# Designing a minibinder for low molecular weight phosphotyrosine protein phosphatase

The target is an animal low molecular weight phosphotyrosine protein phosphatase, an enzyme that removes phosphate from phosphorylated tyrosines. The binding site spans loops and helices that mix aromatic and charged side chains. Facing it is a 64-residue minibinder with two helices.

Target sequence: MATKHSVLFVCLGNICRSTMAEGVFEHLVKQRGLQDQWVIDSAGTGSWHVGYPPDERTMAVLKKKGVHGYKHSGRLITKKDFTTFEYIFGMDHENISDISELTPANSTAKVGLLGEYDPQKELIIEDPYFTYSRNKNAFNEVYEQCLRCCTAFLDSVSGS

Starting binder sequence: SREELEELAEIAKAGFERSVRLGEAINDAADEIGEEEAERRFKEARRIYEGFIRMLRVLERLLQ

This is the structural model for those sequences.
Amino acid sequence: MATKHSVLFVCLGNICRSTMAEGVFEHLVKQRGLQDQWVIDSAGTGSWHVGYPPDERTMAVLKKKGVHGYKHSGRLITKKDFTTFEYIFGMDHENISDISELTPANSTAKVGLLGEYDPQKELIIEDPYFTYSRNKNAFNEVYEQCLRCCTAFLDSVSGS
Amino acid sequence: SREELEELAEIAKAGFERSVRLGEAINDAADEIGEEEAERRFKEARRIYEGFIRMLRVLERLLQ
């Protein structure tokens, strides 16, 4: 039986950063023909966008970068996720703090910052949701960070 | 009480939503009011937004 891997990407609202990471990782896994070996999802630590699709700006960047067909409905991270997913990645320190408070004693998940995989050492993937419009690169920067981190992560798991 | 916490969460969510609308309005008006003024107003709106986010995070923990 082929080993299944699993990863959950987590941010505050589950519409910008974690959905960007999920879309990128899903795409990378498909490109390598590994889709049958991975369970991939995303979740949020705050409830106010539960049921919402990804932010239009996230979807626009993903489409511009060739990621098509990605869909998601926002959801909260749950205690069950900590035994369902092998890896749980937060985007910033507040995400990690919120994840820590929810972590049950029986957790089997490896929790950490996605940015720890960044070969360029940009540890924090900052929330782009409230972005001044003259900084049109905020969502592109999130994409580029997600791409670098997800590529390095996938390489690390695939090489072991 | 739980009822009081739920009421506060609804108020904080409304405030969060208003701060997002304010940020959008500043972004839309930037050409008219000028970049320096838009940046100043946006920094204030961001501070308000961050305050509501902090309130919502606390309230959601208390309501678990």

Every structure and every effect on binding described here is computed by a model, and none is measured. Each variant is made from the best design so far and compared with it, and all changes are in the binder.

## The acidic patch and the second helix

What does R57→Y do on the binder's second helix?

Prediction: Binding is predicted to be weaker. The binder's arginine lies against target L12 and E94 and forms salt bridges with E94 and D98. With tyrosine, the model cannot place the binder reliably. A neutral ring is probably a poor substitute for a positive charge beside these acids.

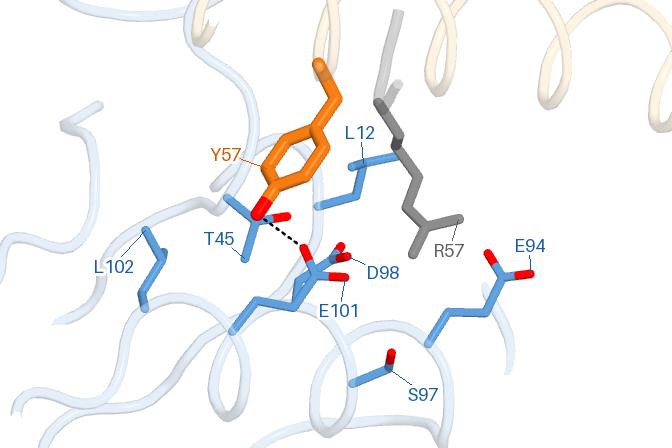
R57→Y, with the old side chain in gray, the new one in orange, and target residues including L12, E94 and D98 in blue. Here and below, any dashes link polar atoms that lie close in one sampled model; the discussion ignores those that don't recur across predictions.

What if R57→E reverses the charge instead?

Prediction: This variant is a poorer predicted binder than the start. Its placement is uncertain, but glutamate would bring a negative charge to where arginine pairs with target E94 and D98, so repulsion is a likely cause.

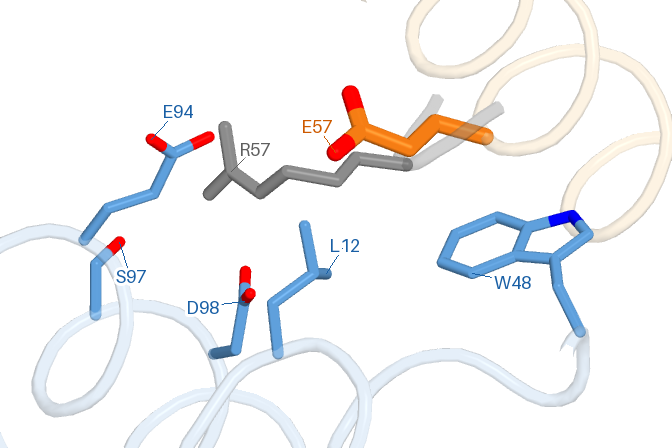
R57→E near target L12, W48, E94 and D98.

How do A45→Y, R46→W, Y49→F and E60→H fare together along the second helix?

Prediction: They bring a predicted loss, so the start remains the best design so far. The original residues at binder positions 45, 46 and 49 all touch target F130. Binder R46 also hydrogen-bonds to that residue's backbone, and binder E60 to target S47. The variant has no dependable modelled arrangement, and no single change can be blamed.

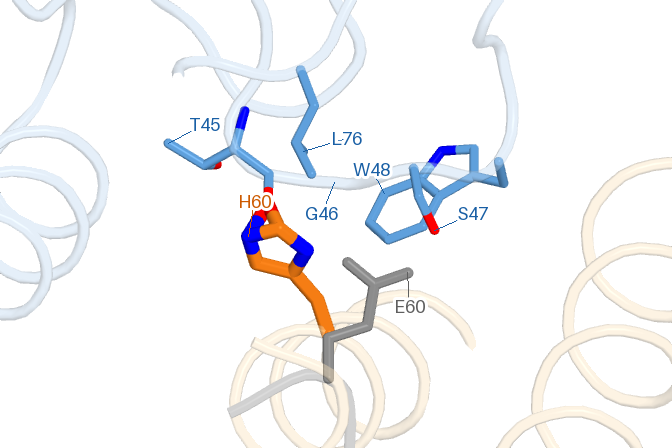
E60→H, one of this variant's changes, near target G46, S47 and W48.

## Around target S133 and R134

What follows from N27→S on the first helix?

Prediction: The result is a large predicted gain, and S27 is carried forward. Asparagine rests against target Y132 and S133, hydrogen-bonding to the backbone and side chain of S133. Serine keeps the backbone bond and sits against S133 and R134.

Other contacts shift as well. Target R134 trades its salt bridge with binder D31 for one with E39, and meets binder F42. Binder A38 and E39 leave target Y132, while binder Y49 gains a hydrogen bond to target D127. The shorter polar side chain may let this whole region settle into a closer fit.

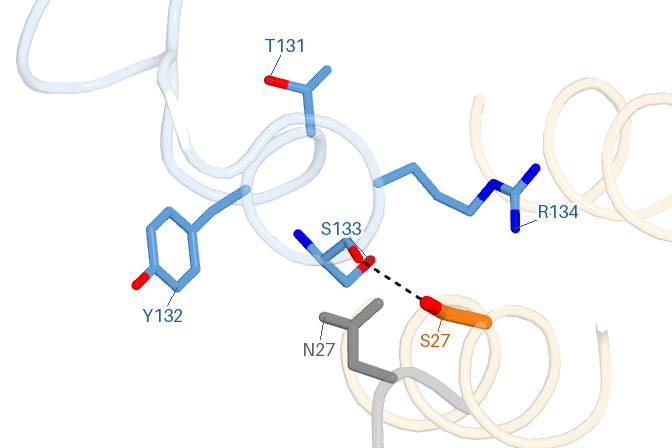
N27→S beside target Y132, S133 and R134.

## The binder's C-terminal end and other contacts

Does Q64→F, at the binder's tip, make a difference?

Prediction: Predicted binding is about the same, and the change is not kept. Glutamine has no lasting contact with the target, and phenylalanine only grazes target S47, apparently finding little surface to cover.

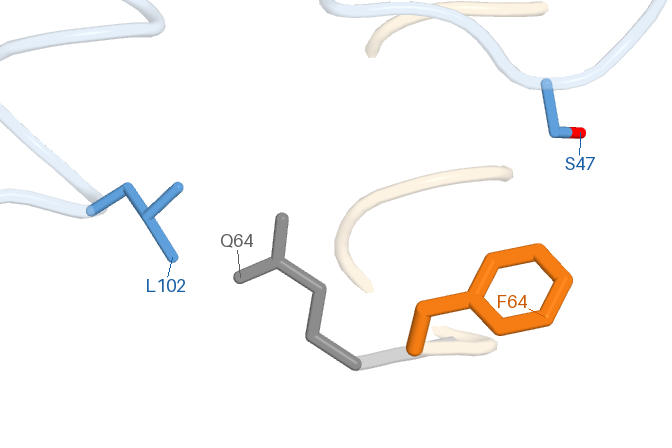
Q64→F with target S47 and L102.

What happens when G23→N and E24→T on the first helix accompany R57→H and Q64→I?

Prediction: The variant is far less likely to bind, by the model, which finds no clear placement for it. Beforehand, binder G23 and E24 only brush the target around S133, Q64 has no steady partner, and binder R57 pairs with target D98. Mostly neutral histidine could forfeit that pairing and asparagine could crowd position 23, but these effects cannot be separated.

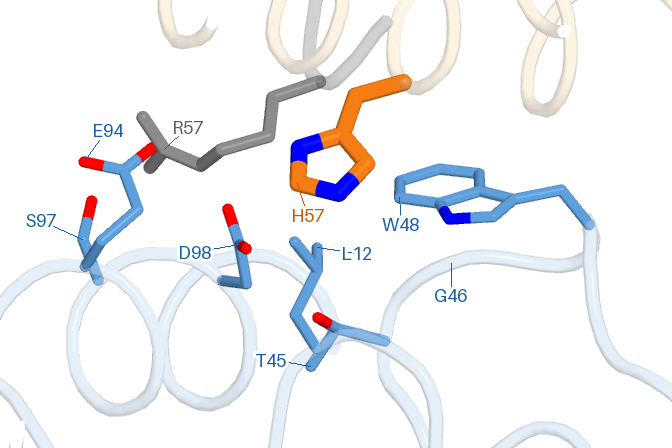
R57→H near target L12, W48, E94 and D98.

## The loop bearing target S47 and W48

What comes of removing a second-helix side chain with E60→G?

Prediction: There is no clear predicted gain or loss, and E60 stays. Glutamate touches target G46 and W48 and hydrogen-bonds to S47, whereas glycine holds no steady contact. This suggests that glutamate's contacts bring little net benefit.

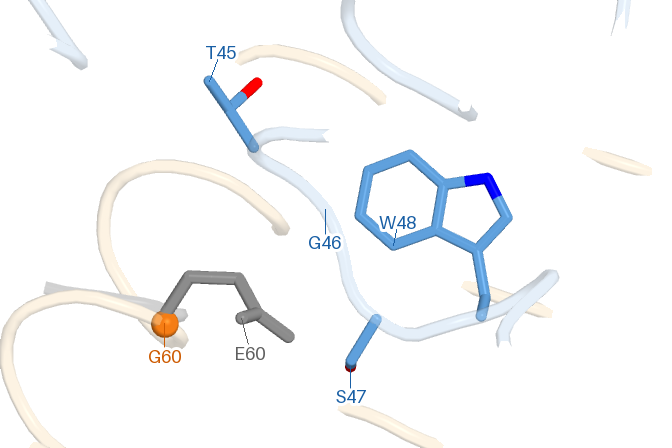
E60→G beside target G46, S47 and W48.

And what of shortening it with E60→D?

Prediction: This variant is predicted to bind better and becomes the best design so far. Aspartate keeps the hydrogen bond to target S47 and adds one to its backbone. Elsewhere, binder I53 gains contact with target W48, while binder A45 loses contact with target F130. The shorter acid may suit the distance to this loop, giving a benefit that neither flexible glutamate nor glycine provides.

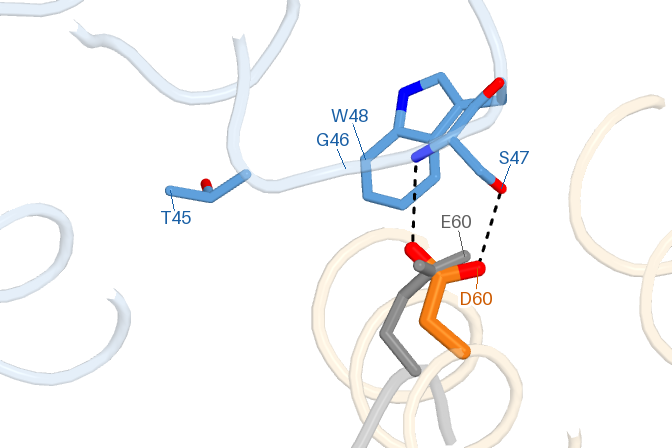
E60→D beside target G46, S47 and W48.

## Target R134 and the aromatic surface

How does a large ring, A38→W, fare early in the second helix?

Prediction: Predicted binding is weaker, so alanine stays. Alanine scarcely reaches target R134, while tryptophan lies against it. However, binder E35 loses its salt bridge to R134, and binder S27 no longer nestles against target S133. The ring may disturb its neighbors more than its own contact is worth.

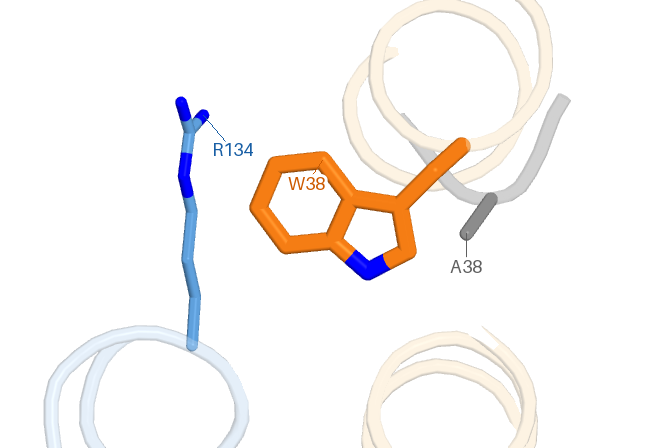
A38→W next to target R134.

What do F16→M and V20→A on the first helix do alongside F42→L and R46→E on the second?

Prediction: Together they make a better predicted binder, and all four are carried forward. Binder M16 keeps contact with target W48 and Y129 but not H49, and A20 still meets Y129. Binder L42 leaves target F130 and stays against R134. Binder E46 keeps the contact with F130 and adds a salt bridge to R134.

Binder E24 now forms a salt bridge with the target's own R57, touches target Y132 and makes a backbone hydrogen bond with target S133. The same binder E35 and S27 contacts lost with A38→W are lost here, so those losses alone need not decide an outcome. An acid near target R134 and smaller nonpolar side chains plausibly improve the fit, though no change is tested separately.

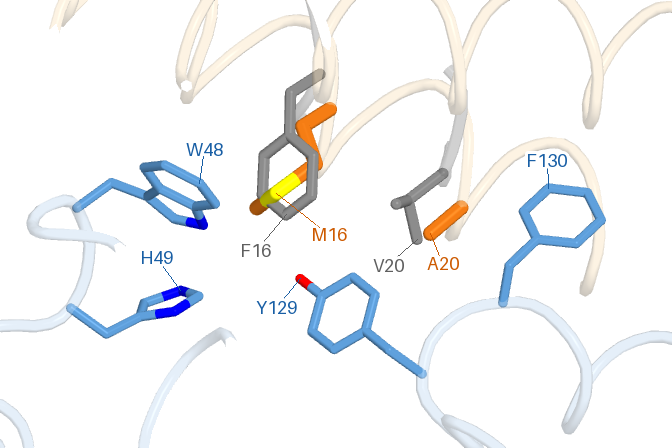
F16→M and V20→A against target W48, H49, Y129 and F130.

What is the effect of S19→Y, A20→Y, Y49→I and R57→K, spread over both helices?

Prediction: The predicted loss is large, and none is kept. Binder S19 skims target F130, while Y19 has no stable partner. Binder Y20 stays against target Y129 and adds a hydrogen bond to target R57. Binder I49 keeps F130 but loses Y129, and K57 retains the salt bridges to target E94 and D98.

Binder M16 also loses target W48 and Y129, and binder E24 loses target Y132, although S27 regains its fit against target S133. Thinner coverage of the target's aromatic rings is a plausible cause.

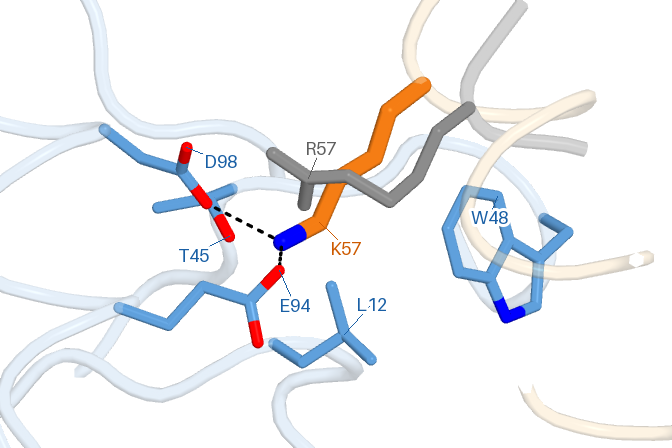
R57→K, one of this variant's changes, near target W48, E94 and D98.

Does moving a side-chain branch with L42→I matter?

Prediction: The variant is about as likely to bind, by the model, and L42 stays. This second-helix position switches from target R134 to F130, and binder E39 loses its salt bridge to R134. The new nonpolar contact may roughly offset what is lost.

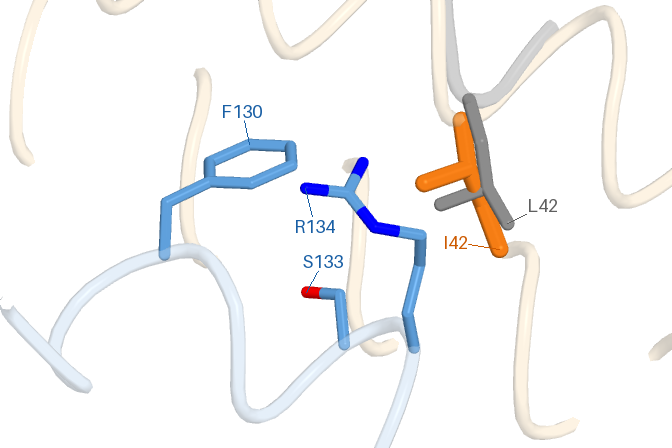
L42→I with target F130, S133 and R134.

What about A45→V, a turn further along the helix?

Prediction: Predicted binding is essentially unchanged, so A45 remains. Alanine and valine both rest against target F130, and the extra bulk reaches no new partner.

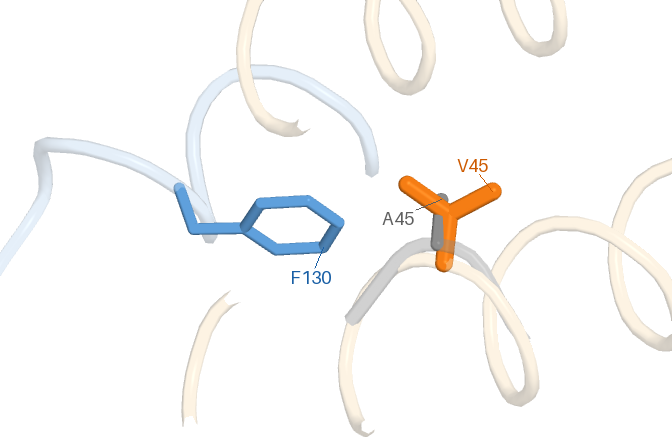
A45→V beside target F130.

How does the second helix respond to K43→E, E46→Y, Y49→L and I53→Y?

Prediction: This variant is predicted to bind far worse, and its position on the target is unresolved. Binder K43 hardly meets target R134, but the others are well engaged: E46 pairs with target R134, Y49 covers target Y129 and F130, and I53 fits against target L12 and W48. Losing the charge pair while reshaping the nonpolar face may explain the result, with each change's share unknown.

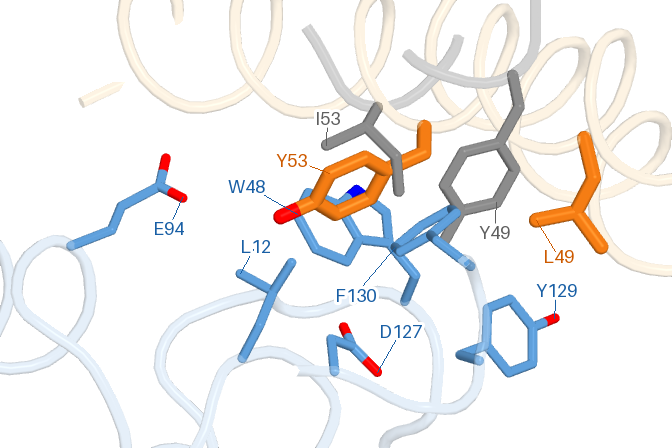
I53→Y and Y49→L among target L12, W48, Y129 and F130.

## Charged partners on either side

What does D28→S do on the first helix?

Prediction: Predicted binding holds about level, and D28 is retained. Aspartate forms a salt bridge with target K136, while serine has no persistent contact. The pair seems dispensable, as is common when water competes for charged groups.

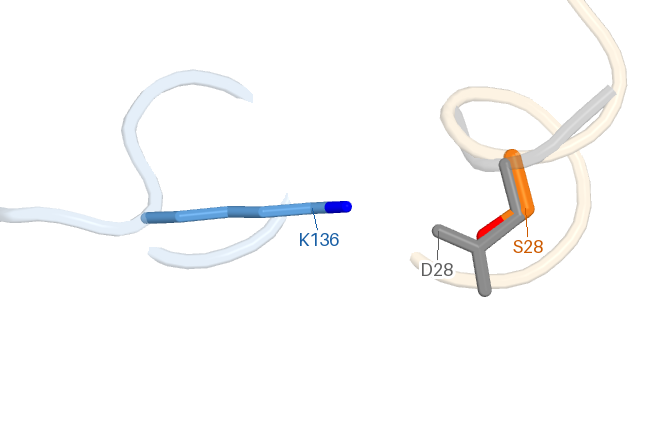
D28→S near target K136.

How does the binder's R57→K behave on its own?

Prediction: It gives a comparable predicted binder, and arginine stays. Arginine touches target W48 and pairs with E94 and D98, whereas lysine touches L12 and pairs only with E94. Binder R61 also loses its salt bridge to target E101. Positive charge at position 57 appears to matter more than the exact contacts, and lysine alone does not account for the large predicted loss of the earlier variant containing it.

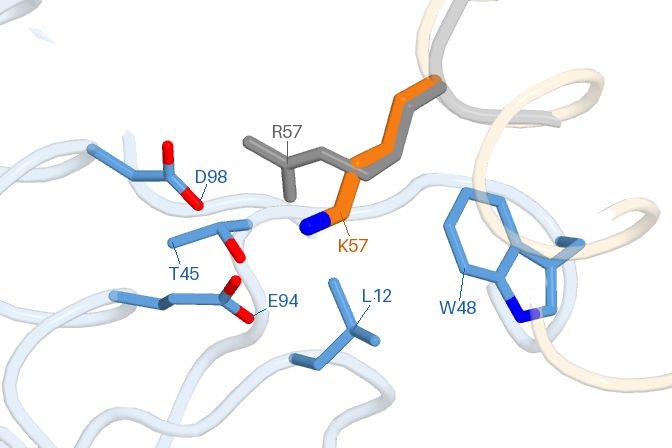
R57→K with target L12, W48, E94 and D98.

## The first helix opposite target F130

What happens when G23→Y adds a ring here?

Prediction: Predicted binding is much weaker, and glycine stays. Glycine makes only glancing contact with target F130 and S133. Tyrosine lies against F130, but binder M16 loses target Y129, and binder E24 loses both its salt bridge with target R57 and its contact with Y132. The ring probably wedges the first helix away from these partners.

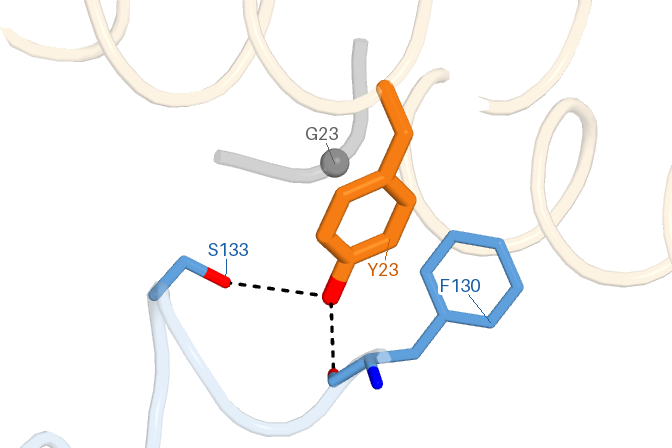
G23→Y beside target F130 and S133.

## The whole interface

The best design overall carries F16→M, V20→A, N27→S, F42→L, R46→E and E60→D, and is predicted to bind far better than the start, with a confidently modelled interface.

Final binder sequence: SREELEELAEIAKAGMERSARLGEAISDAADEIGEEEAERRLKEAERIYEGFIRMLRVLDRLLQ

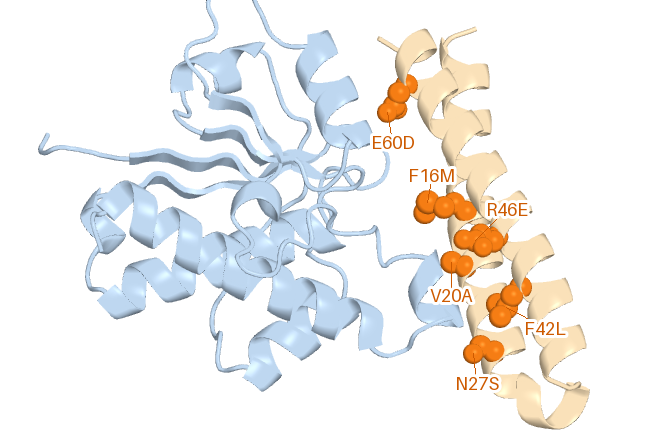
The final complex, with the target in pale blue, the binder in pale orange, and side chains that differ from the start as orange spheres.

The predictions favor a largely nonpolar face over target L12, W48, Y129 and F130, supplied by binder M16, A20, A45, Y49, I53 and L56. Every variant replacing Y49 is a poorer predicted binder, though each has other changes too. Around this face, the clearest preferences are for short polar side chains that reach the target's backbone: serine at binder position 27 for target S133, and aspartate at 60 for target S47.

The model also favors arginine or lysine at binder position 57, facing target E94 and D98. Binder E39 and E46 complement target R134, and binder E24 complements target R57, although their separate contributions are untested. Binder positions 28, 42, 45 and 64 tolerate the single changes tried. The predictions argue against tyrosine or an acid at binder position 57, and against bulky rings at 23 and 38, where a new contact comes at the expense of existing ones.